Student: The target is a Psychroflexus protein of the histidine phosphatase superfamily (Branch 1).

Its sequence is: MKSTPLYIFILMLIFMTSCSESSTSSFPYDIPQGQDPQNTTYYFLRHAEKDTSQPQEKDPHLTEEGLRRANYMAAYFADKDLDLFYSTDYSRTLQTLIPIVHKFEGTIQSYNAQKDTLFTEEFWKETYGKNVIVVGHSNTNPKFVNQIISEKKYQDLDESNYDVFFKVEVEKDLSVKDSMITREVPEDFTYN

The starting binder is: MKYKMTEKQRKLYEQLQKIFEKEFSKLPPAGAREEFEEFLKNRNSPEDLYEFYFEMLREASRQ

Folding the sequences together gives this model.
């Protein structure tokens, strides 16, 4: 009267094996030809606070608050060994990146965030084995991250949230790790 | 004599100057472009250009 059916045990085994296989994502590209296996790191930073006082201005500058944030992010990234620096062609994204690129004596690369495919094979080849920062927008940065991780994980960022950026690591074996990182500008942060 | 630029620094300086030239056309108050053009008559490091740019942005953001 207290018999446990054998198929319950089999169903539990099938369920356990299915769970272990669901964790693997397919990466869209191979290691570039002629390269040793290397880690690649991407940081996706939204532009800082923009001036909205002139509603007809299509390419506003950062506010004083935005300039303060941009300089804080330069201090934050100073020890991240950044190699490559990407920005869309807007005042707000360039002004957010300039303090960072200045600290590294880098060169700004432009990209077009309005294309359907952001994580192209060309971009992968350019960035392979590098530490990369990409300054973009509340809608395009999650889209870019989703394309790297091959998953519709992230939605558009809240327009009021300037404290969040993404980190995406592509390991030597092409496995992918992603995270959203919160960094508030400290109340006592000053810059010159 | 005071500042000898590496090739990396020279490339950064040239790029920043082009970006700032484009952006100064939009900065209030009137005269920001003329101040930038006067600044450029001297030989300046990327650090000098960066400091000038952010001071001008800071002034504009207080408008």
């Amino acid at each position: 009267m207290k018999s446990t059916p054998l198929y319950i045990f089999i169903l539990m085994l099938i369920f356990m094996t299915s769970c272990s296989e669901s964790s693997t994502s397919s990466f869209p590209y191979d290691i570039p030809q002629g390269q040793d296996p290397q880690n690649t790191t991407y940081y996706f930073l939204r532009h800082a606070e923009k001036d909205t006082s002139q509603p007809q201005e299509k390419d506003p500058h950062l506010t004083e608050e935005g300039l303060r944030r941009a300089n804080y992010m330069a201090a934050y990234f100073a020890d991240k060994d950044l190699d490559l620096f990407y920005s869309t062609d807007y005042s707000r994204t360039l002004q957010t990146l300039i303090p960072i690129v200045h600290k590294f004596e880098g060169t700004i690369q432009s990209y077009n965030a309005q294309k359907d495919t952001l994580f192209t094979e060309e971009f992968w080849k350019e960035t392979y084995g590098k530490n990369v920062i990409v300054v973009g927008h509340s809608n395009t940065n999650p889209k870019f991250v989703n394309q790297i991780i091959s998953e519709k994980k992230y939605q558009d960022l809240d327009e009021s949230n300037y404290d969040v950026f993404f980190k995406v690591e592509v390991e030597k074996d092409l496995s992918v790790k992603d995270s959203m990182i919160t960094r508030e500008v400290p109340e006592d942060f000053t810059y010159n | 004599m005071k500042y000898k630029m590496t090739e990396k620094q020279r490339k950064l300086y040239e790029q920043l100057q082009k970006i700032f030239e484009k952006e100064f056309s939009k900065l209030p108050p009137a005269g920001a472009r003329e101040e930038f053009e006067e600044f450029l008559k001297n030989r300046n490091s990327p650090e000098d250009l960066y400091e000038f740019y952010f001071e001008m942005l800071r002034e504009a953001s207080r408008q």

Tutor: The structures and binding effects here, however believable, are predictions rather than measurements.

Student: Is the binder variant K8Q+Y50R+L57K predicted to bind better, worse, or the same as the starting design?

Tutor: Far worse. Originally, binder Y50 in helix 3 hydrogen-bonds to target N71 and rests against I98, P99 and H102. Binder L57 covers target L67 and Q95, while K8 only grazes the target. The variant cannot be placed reliably, probably because charged groups suit this largely nonpolar patch poorly.

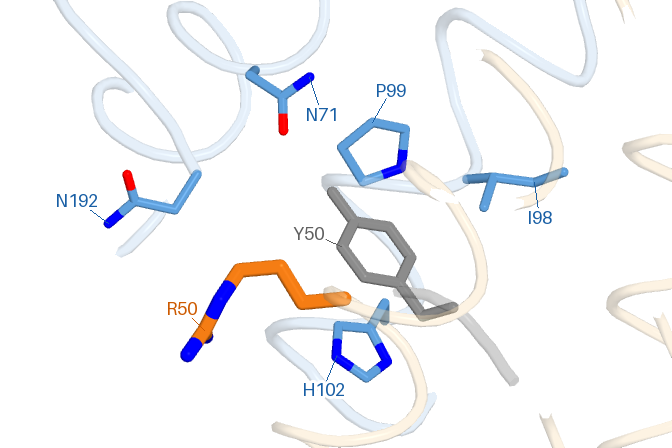
Y50R is overlaid on the earlier pose, with the old side chain gray, the new one orange, and target N71, I98, P99 and H102 blue. Only one of the repeated predictions is pictured each time, with dashes for its possible hydrogen bonds; only those that persist from model to model count as bonds in the text.

Student: Is E23Y+L27D a predicted upgrade?

Tutor: No, a large downgrade. Binder E23 in helix 1 hydrogen-bonds to target Q95, while the binder's loop residue L27 has no stable partner. With the mutations, no convincing complex emerges. Either the bulky ring or the new loop charge could be responsible.

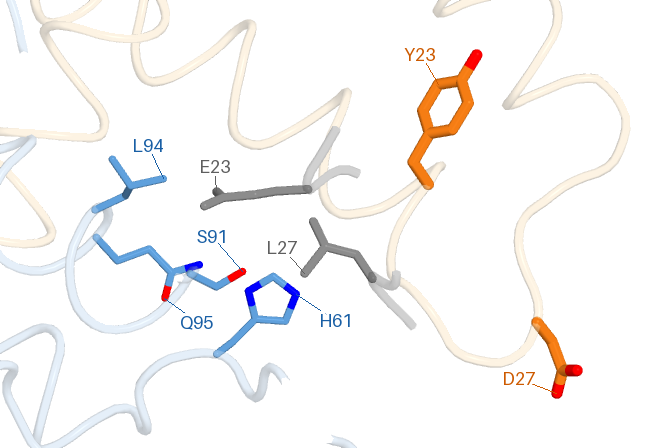
E23Y+L27D is overlaid on the earlier pose beside target H61, S91, L94 and Q95.

Student: If the Q15Y variant were made, would it lose grip on the target?

Tutor: Yes, its grip is expected to loosen greatly. Binder Q15 in helix 1 lies against target T107 and I108 and hydrogen-bonds to the I108 backbone. Tyrosine alone leaves the binding position uncertain, suggesting that a large ring cannot replace the slender amide against that backbone.

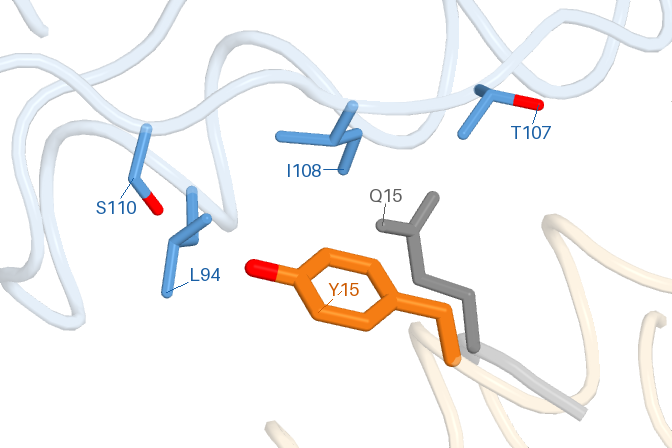
Q15Y is overlaid on the earlier pose near target T107 and I108.

Student: Is complex formation with the target favoured or disfavoured by F54R+S61A?

Tutor: Favoured, in the prediction, so this becomes the running best. In helix 3, binder F54 touches target L67, I98 and P99, whereas arginine reaches the target's terminal N192 and hydrogen-bonds to its backbone. Binder A61 keeps serine's contacts with target T63 and E64, and binder Y53 loses its hold on target Q95. A long, positive side chain plausibly suits the chain's end, but neither mutation is tested alone.

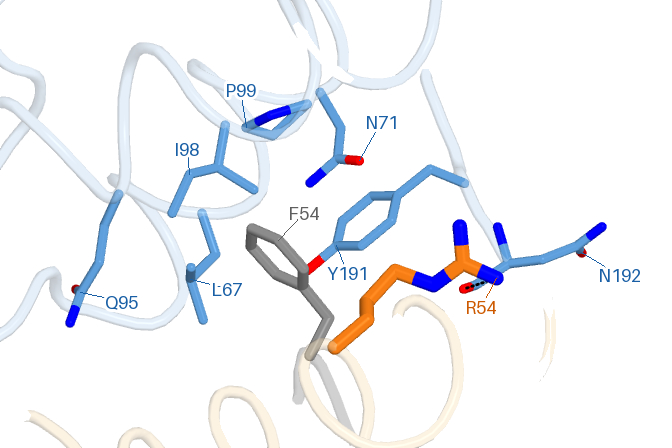
F54R is shown with target L67, I98, P99 and N192.

Student: Can you tell me whether E23N is better, worse, or the same as the running best for binding?

Tutor: Much worse, as computed. Binder N23 keeps the hydrogen bond to target Q95 and also touches target H61. Elsewhere, binder K11 meets target T107, and binder Q9 stops resting against target E105. These modest changes don't explain so large a drop.

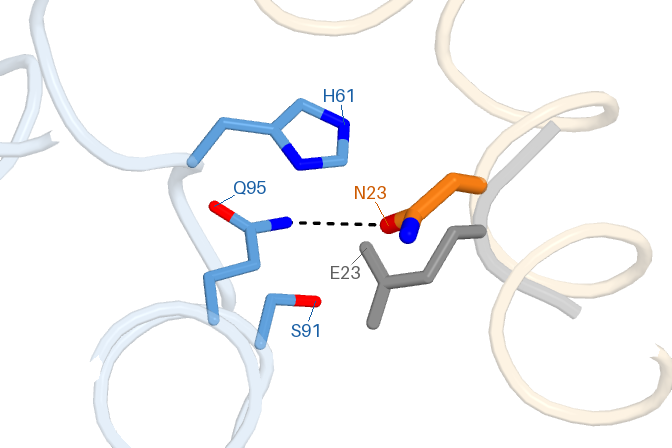
E23N is shown with target H61, S91 and Q95.

Student: Is P46L an upgrade?

Tutor: Yes, a predicted upgrade, and it joins the running best. Binder P46, early in helix 3, makes no lasting target contact, and leucine merely brushes target H102 and E105. Replacing rigid proline may help the helix settle, though the contacts themselves explain little.

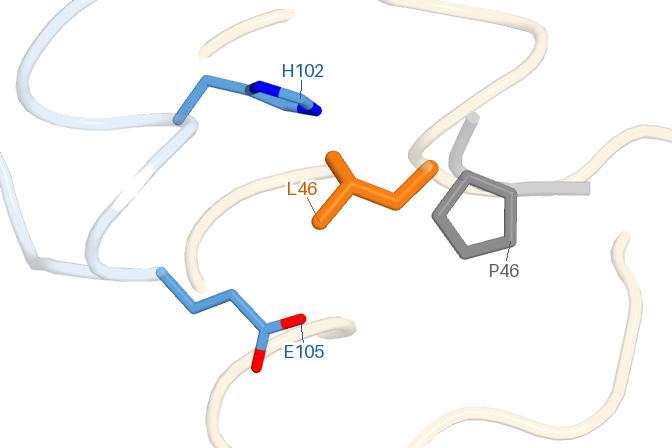
P46L is shown with target H102 and E105.

Student: Would K8H+I19E+R58M lose grip on the target?

Tutor: Yes, its modelled grip loosens sharply. In the running best, binder K8 touches target E105, binder I19 covers target L94, and binder R58 hydrogen-bonds to the backbone of target Y191 and N192. The variant has no dependable placement. A carboxylate against nonpolar L94 is a reasonable suspect, but its effect is not isolated.

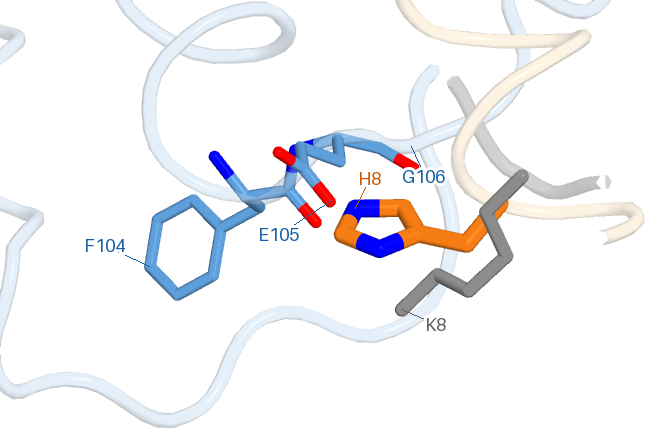
K8H is overlaid on the earlier pose near target F104, E105 and G106.

Student: Is complex formation favoured or disfavoured by R54K+R58M?

Tutor: Neither; predicted formation is about the same, and the running best keeps both arginines. Binder K54 preserves the hydrogen bond to the target's N192 backbone. Binder M58 gives up arginine's backbone bonds but lies against target E64, L67 and Y191, while binder R62 gains contact with E64. The added packing may offset the lost bonds.

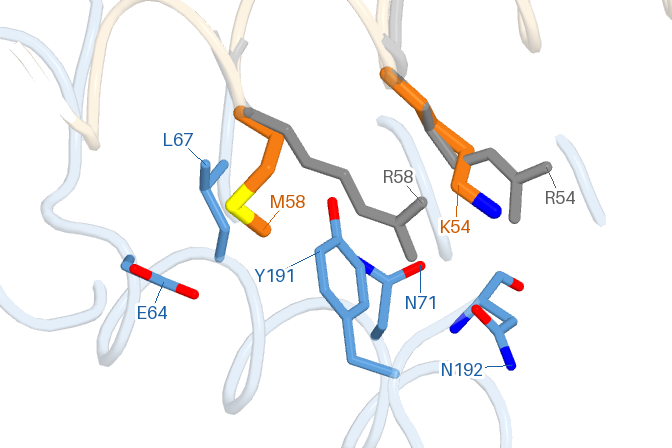
R54K+R58M is shown with target E64, L67, Y191 and N192.

Student: Does L16K+L57H+R58G bind better, worse, or the same as the running best?

Tutor: Far worse, by prediction. Binder L16 sits on target I98, and binder L57 on target L67 and Q95. Both become more polar, while glycine removes the side chain reaching the target's tail and may weaken helix 3. Any of these could explain why no clear binding arrangement remains.

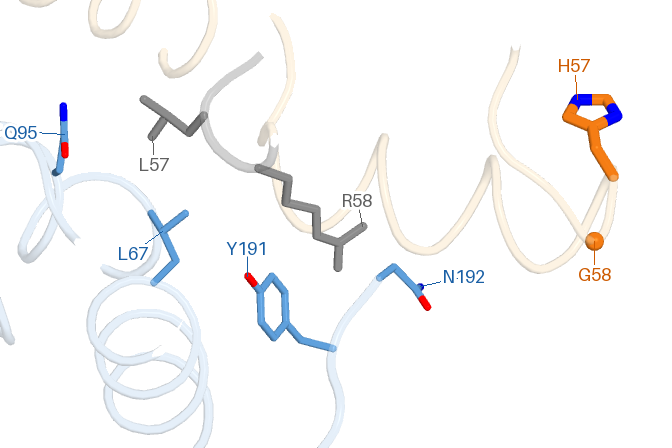
L57H and R58G are overlaid on the earlier pose beside target L67, Q95, Y191 and N192.

Student: Is L12H+Q15L an upgrade?

Tutor: No, a steep predicted downgrade. Binder L12 nestles against target V101 and E105, and binder Q15 bonds to the target's I108 backbone. The variant's contacts are unresolved. Leucine's side chain cannot form that bond, which, alongside Q15Y, suggests that the amide matters, although L12H may also hurt.

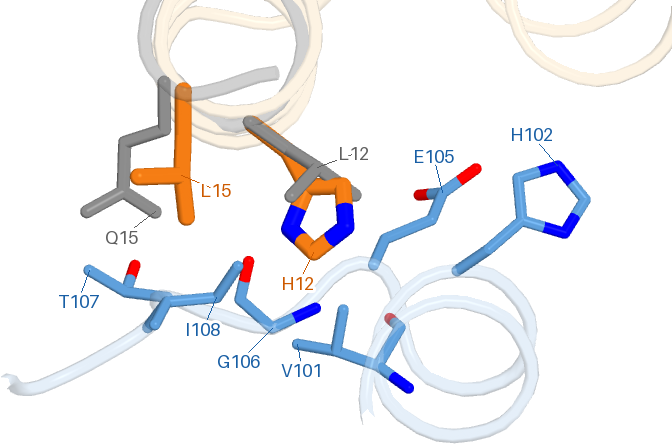
L12H+Q15L is overlaid on the earlier pose near target V101, E105 and I108.

Student: If E23K+E47L+A60L were made, would it lose grip?

Tutor: Yes, a much looser grip is expected. Binder E47 hydrogen-bonds to target H102, while binder E23 and A60 only skim the target. The mutations remove that bonding group, reverse a charge and add bulk. No trustworthy complex results, and their effects cannot be separated.

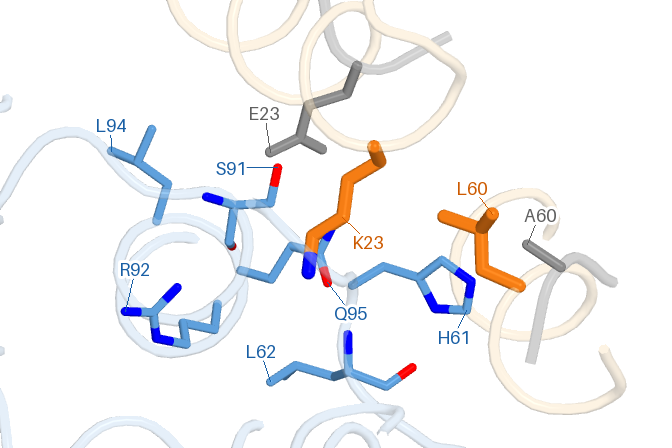
E23K and A60L are overlaid on the earlier pose near target H61, S91, R92 and Q95.

Student: Does F20E+E23L+L46F favour or disfavour complex formation?

Tutor: It strongly disfavours it, as modelled. The existing contacts are all light: binder F20 with target I98, binder E23 around target Q95, and binder L46 with target H102 and E105. Yet the variant finds no reliable position. Perhaps F20 supports the binder's own core, where a charge would be costly.

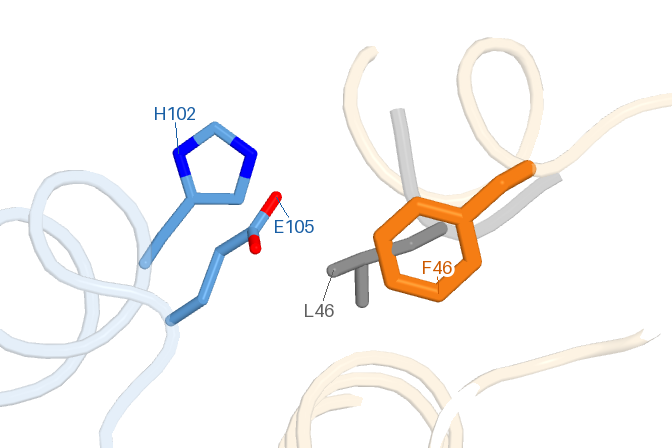
L46F is overlaid on the earlier pose beside target H102 and E105.

Student: For binding the target, is F20Y+R54E better, worse, or the same as the running best?

Tutor: Far worse, in the prediction. The binder shifts, and neither new residue keeps a lasting target contact. Binder positions 54 and 58 both lose their bonds to target N192, binder K8 leaves target E105, and binder L27 leaves target H61. Glutamate may be repelled by the target's terminal carboxylate, which would fit arginine, lysine and neutral phenylalanine being tolerated. F20Y could contribute too.

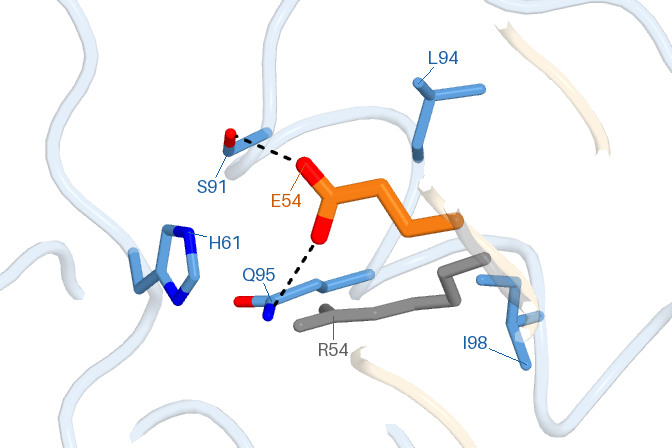
R54E is shown with the old binder laid onto the new pose, alongside target H61, L94, Q95 and I98.

Student: Would L12F+L16H+Y50L be an upgrade?

Tutor: No, a major computed downgrade. Binder L12, L16 and Y50 together cover target I98, P99, V101, H102 and E105. After the mutations, the binder's placement is uncertain. Phenylalanine and leucine are nonpolar, so shape may matter here as well, though the polar histidine alone could account for the loss.

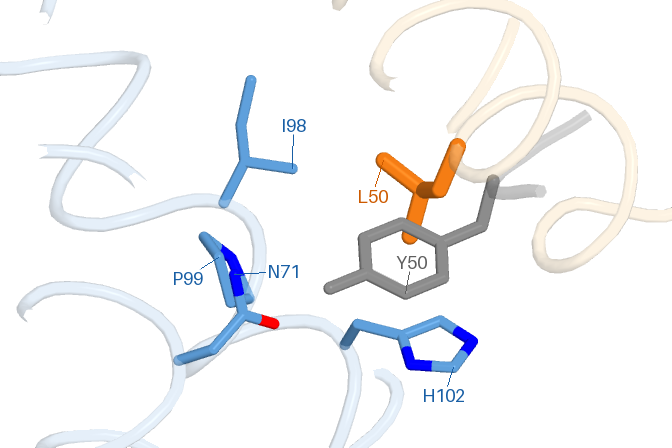
Y50L is shown with target N71, I98, P99 and H102.

Student: Would the L16M+Y50Q+R58W variant lose its grip?

Tutor: Yes, its predicted grip weakens greatly. Glutamine removes the ring lying on target I98, P99 and H102, methionine reshapes the contact with I98, and tryptophan replaces an arginine bonded to the target's tail. New contacts cannot be assigned with confidence. Each Y50 replacement so far fares badly, but always alongside other mutations.

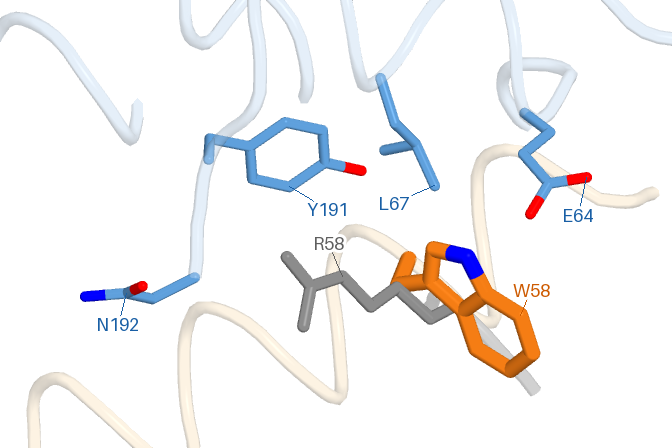
R58W is overlaid on the earlier pose near target E64, L67, Y191 and N192.

Student: Is complex formation favoured or disfavoured by E23Q+K26S+P28K?

Tutor: Favoured, as computed, and all three mutations enter the running best. Where binder E23 only grazes the target, Q23 rests on target Q95 and hydrogen-bonds to it. Binder S26 trades lysine's salt bridge with target D59 for a hydrogen bond to target H61, while binder K28 loses proline's faint touch there. Binder F20 settles onto target I98, and binder A61 leaves target T63. Glutamine offers glutamate's reach without its charge, which may help, but the credit belongs to the group.

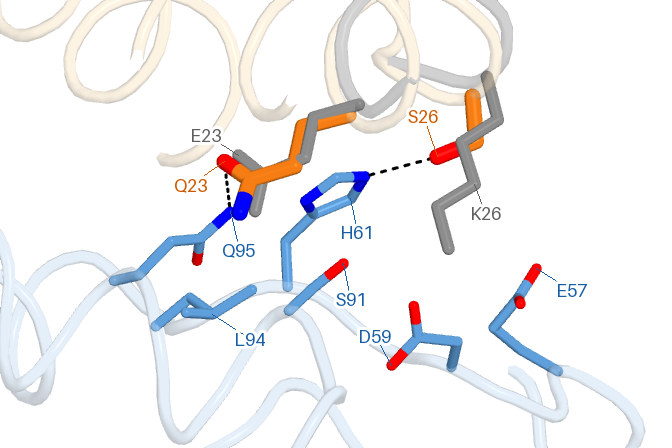
E23Q and K26S are shown with target D59, H61 and Q95.

Student: Is K28M+A61V better, worse, or the same as the running best for binding?

Tutor: Worse, by prediction, so neither mutation is kept. Binder position 28 stays without a stable partner. Binder V61 touches target T63 as well as E64, but binder F20 loses its packing against target I98. Branched valine suits helices less than alanine does and may nudge the fit, though K28M cannot be excluded.

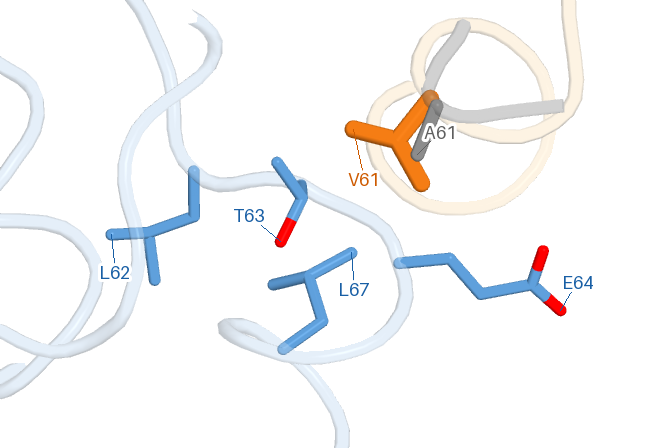
A61V is shown with target T63 and E64.

Student: Which design is best overall?

Tutor: The one carrying E23Q+K26S+P28K+P46L+F54R+S61A, which is predicted to bind far better than the start, with a confidently modelled interface.

Its sequence is: MKYKMTEKQRKLYEQLQKIFEKQFSSLKPAGAREEFEEFLKNRNSLEDLYEFYREMLREAARQ

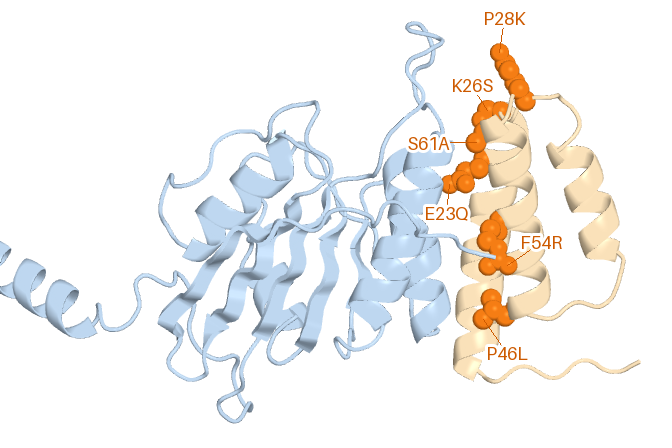
The final complex has the target pale blue, the binder pale orange, and side chains that differ from the start as orange spheres.

Student: What does this target want from a binder?

Tutor: The predictions favour a nonpolar centre, with binder L12, L16, I19 and L57 and the rings of F20, Y50 and Y53 covering target L67, L94, I98, P99 and V101. Around it, they favour hydrogen bonds from binder Q9, Q15, Q23, S26 and E47 to target E105, the I108 backbone, Q95, H61 and H102, respectively.

Binder R54 and R58 reach the backbone of the target's tail, where a lysine and methionine pair does about as well, and binder R62 forms a salt bridge with target E64. Leucine is preferred to proline at binder position 46, and small alanine suits 61.

The predictions argue most directly against tyrosine at binder position 15 and asparagine at 23. With less certainty, since those mutations come in groups, they discourage an acid at 54, losing the ring at 50, and putting charges into the nonpolar centre.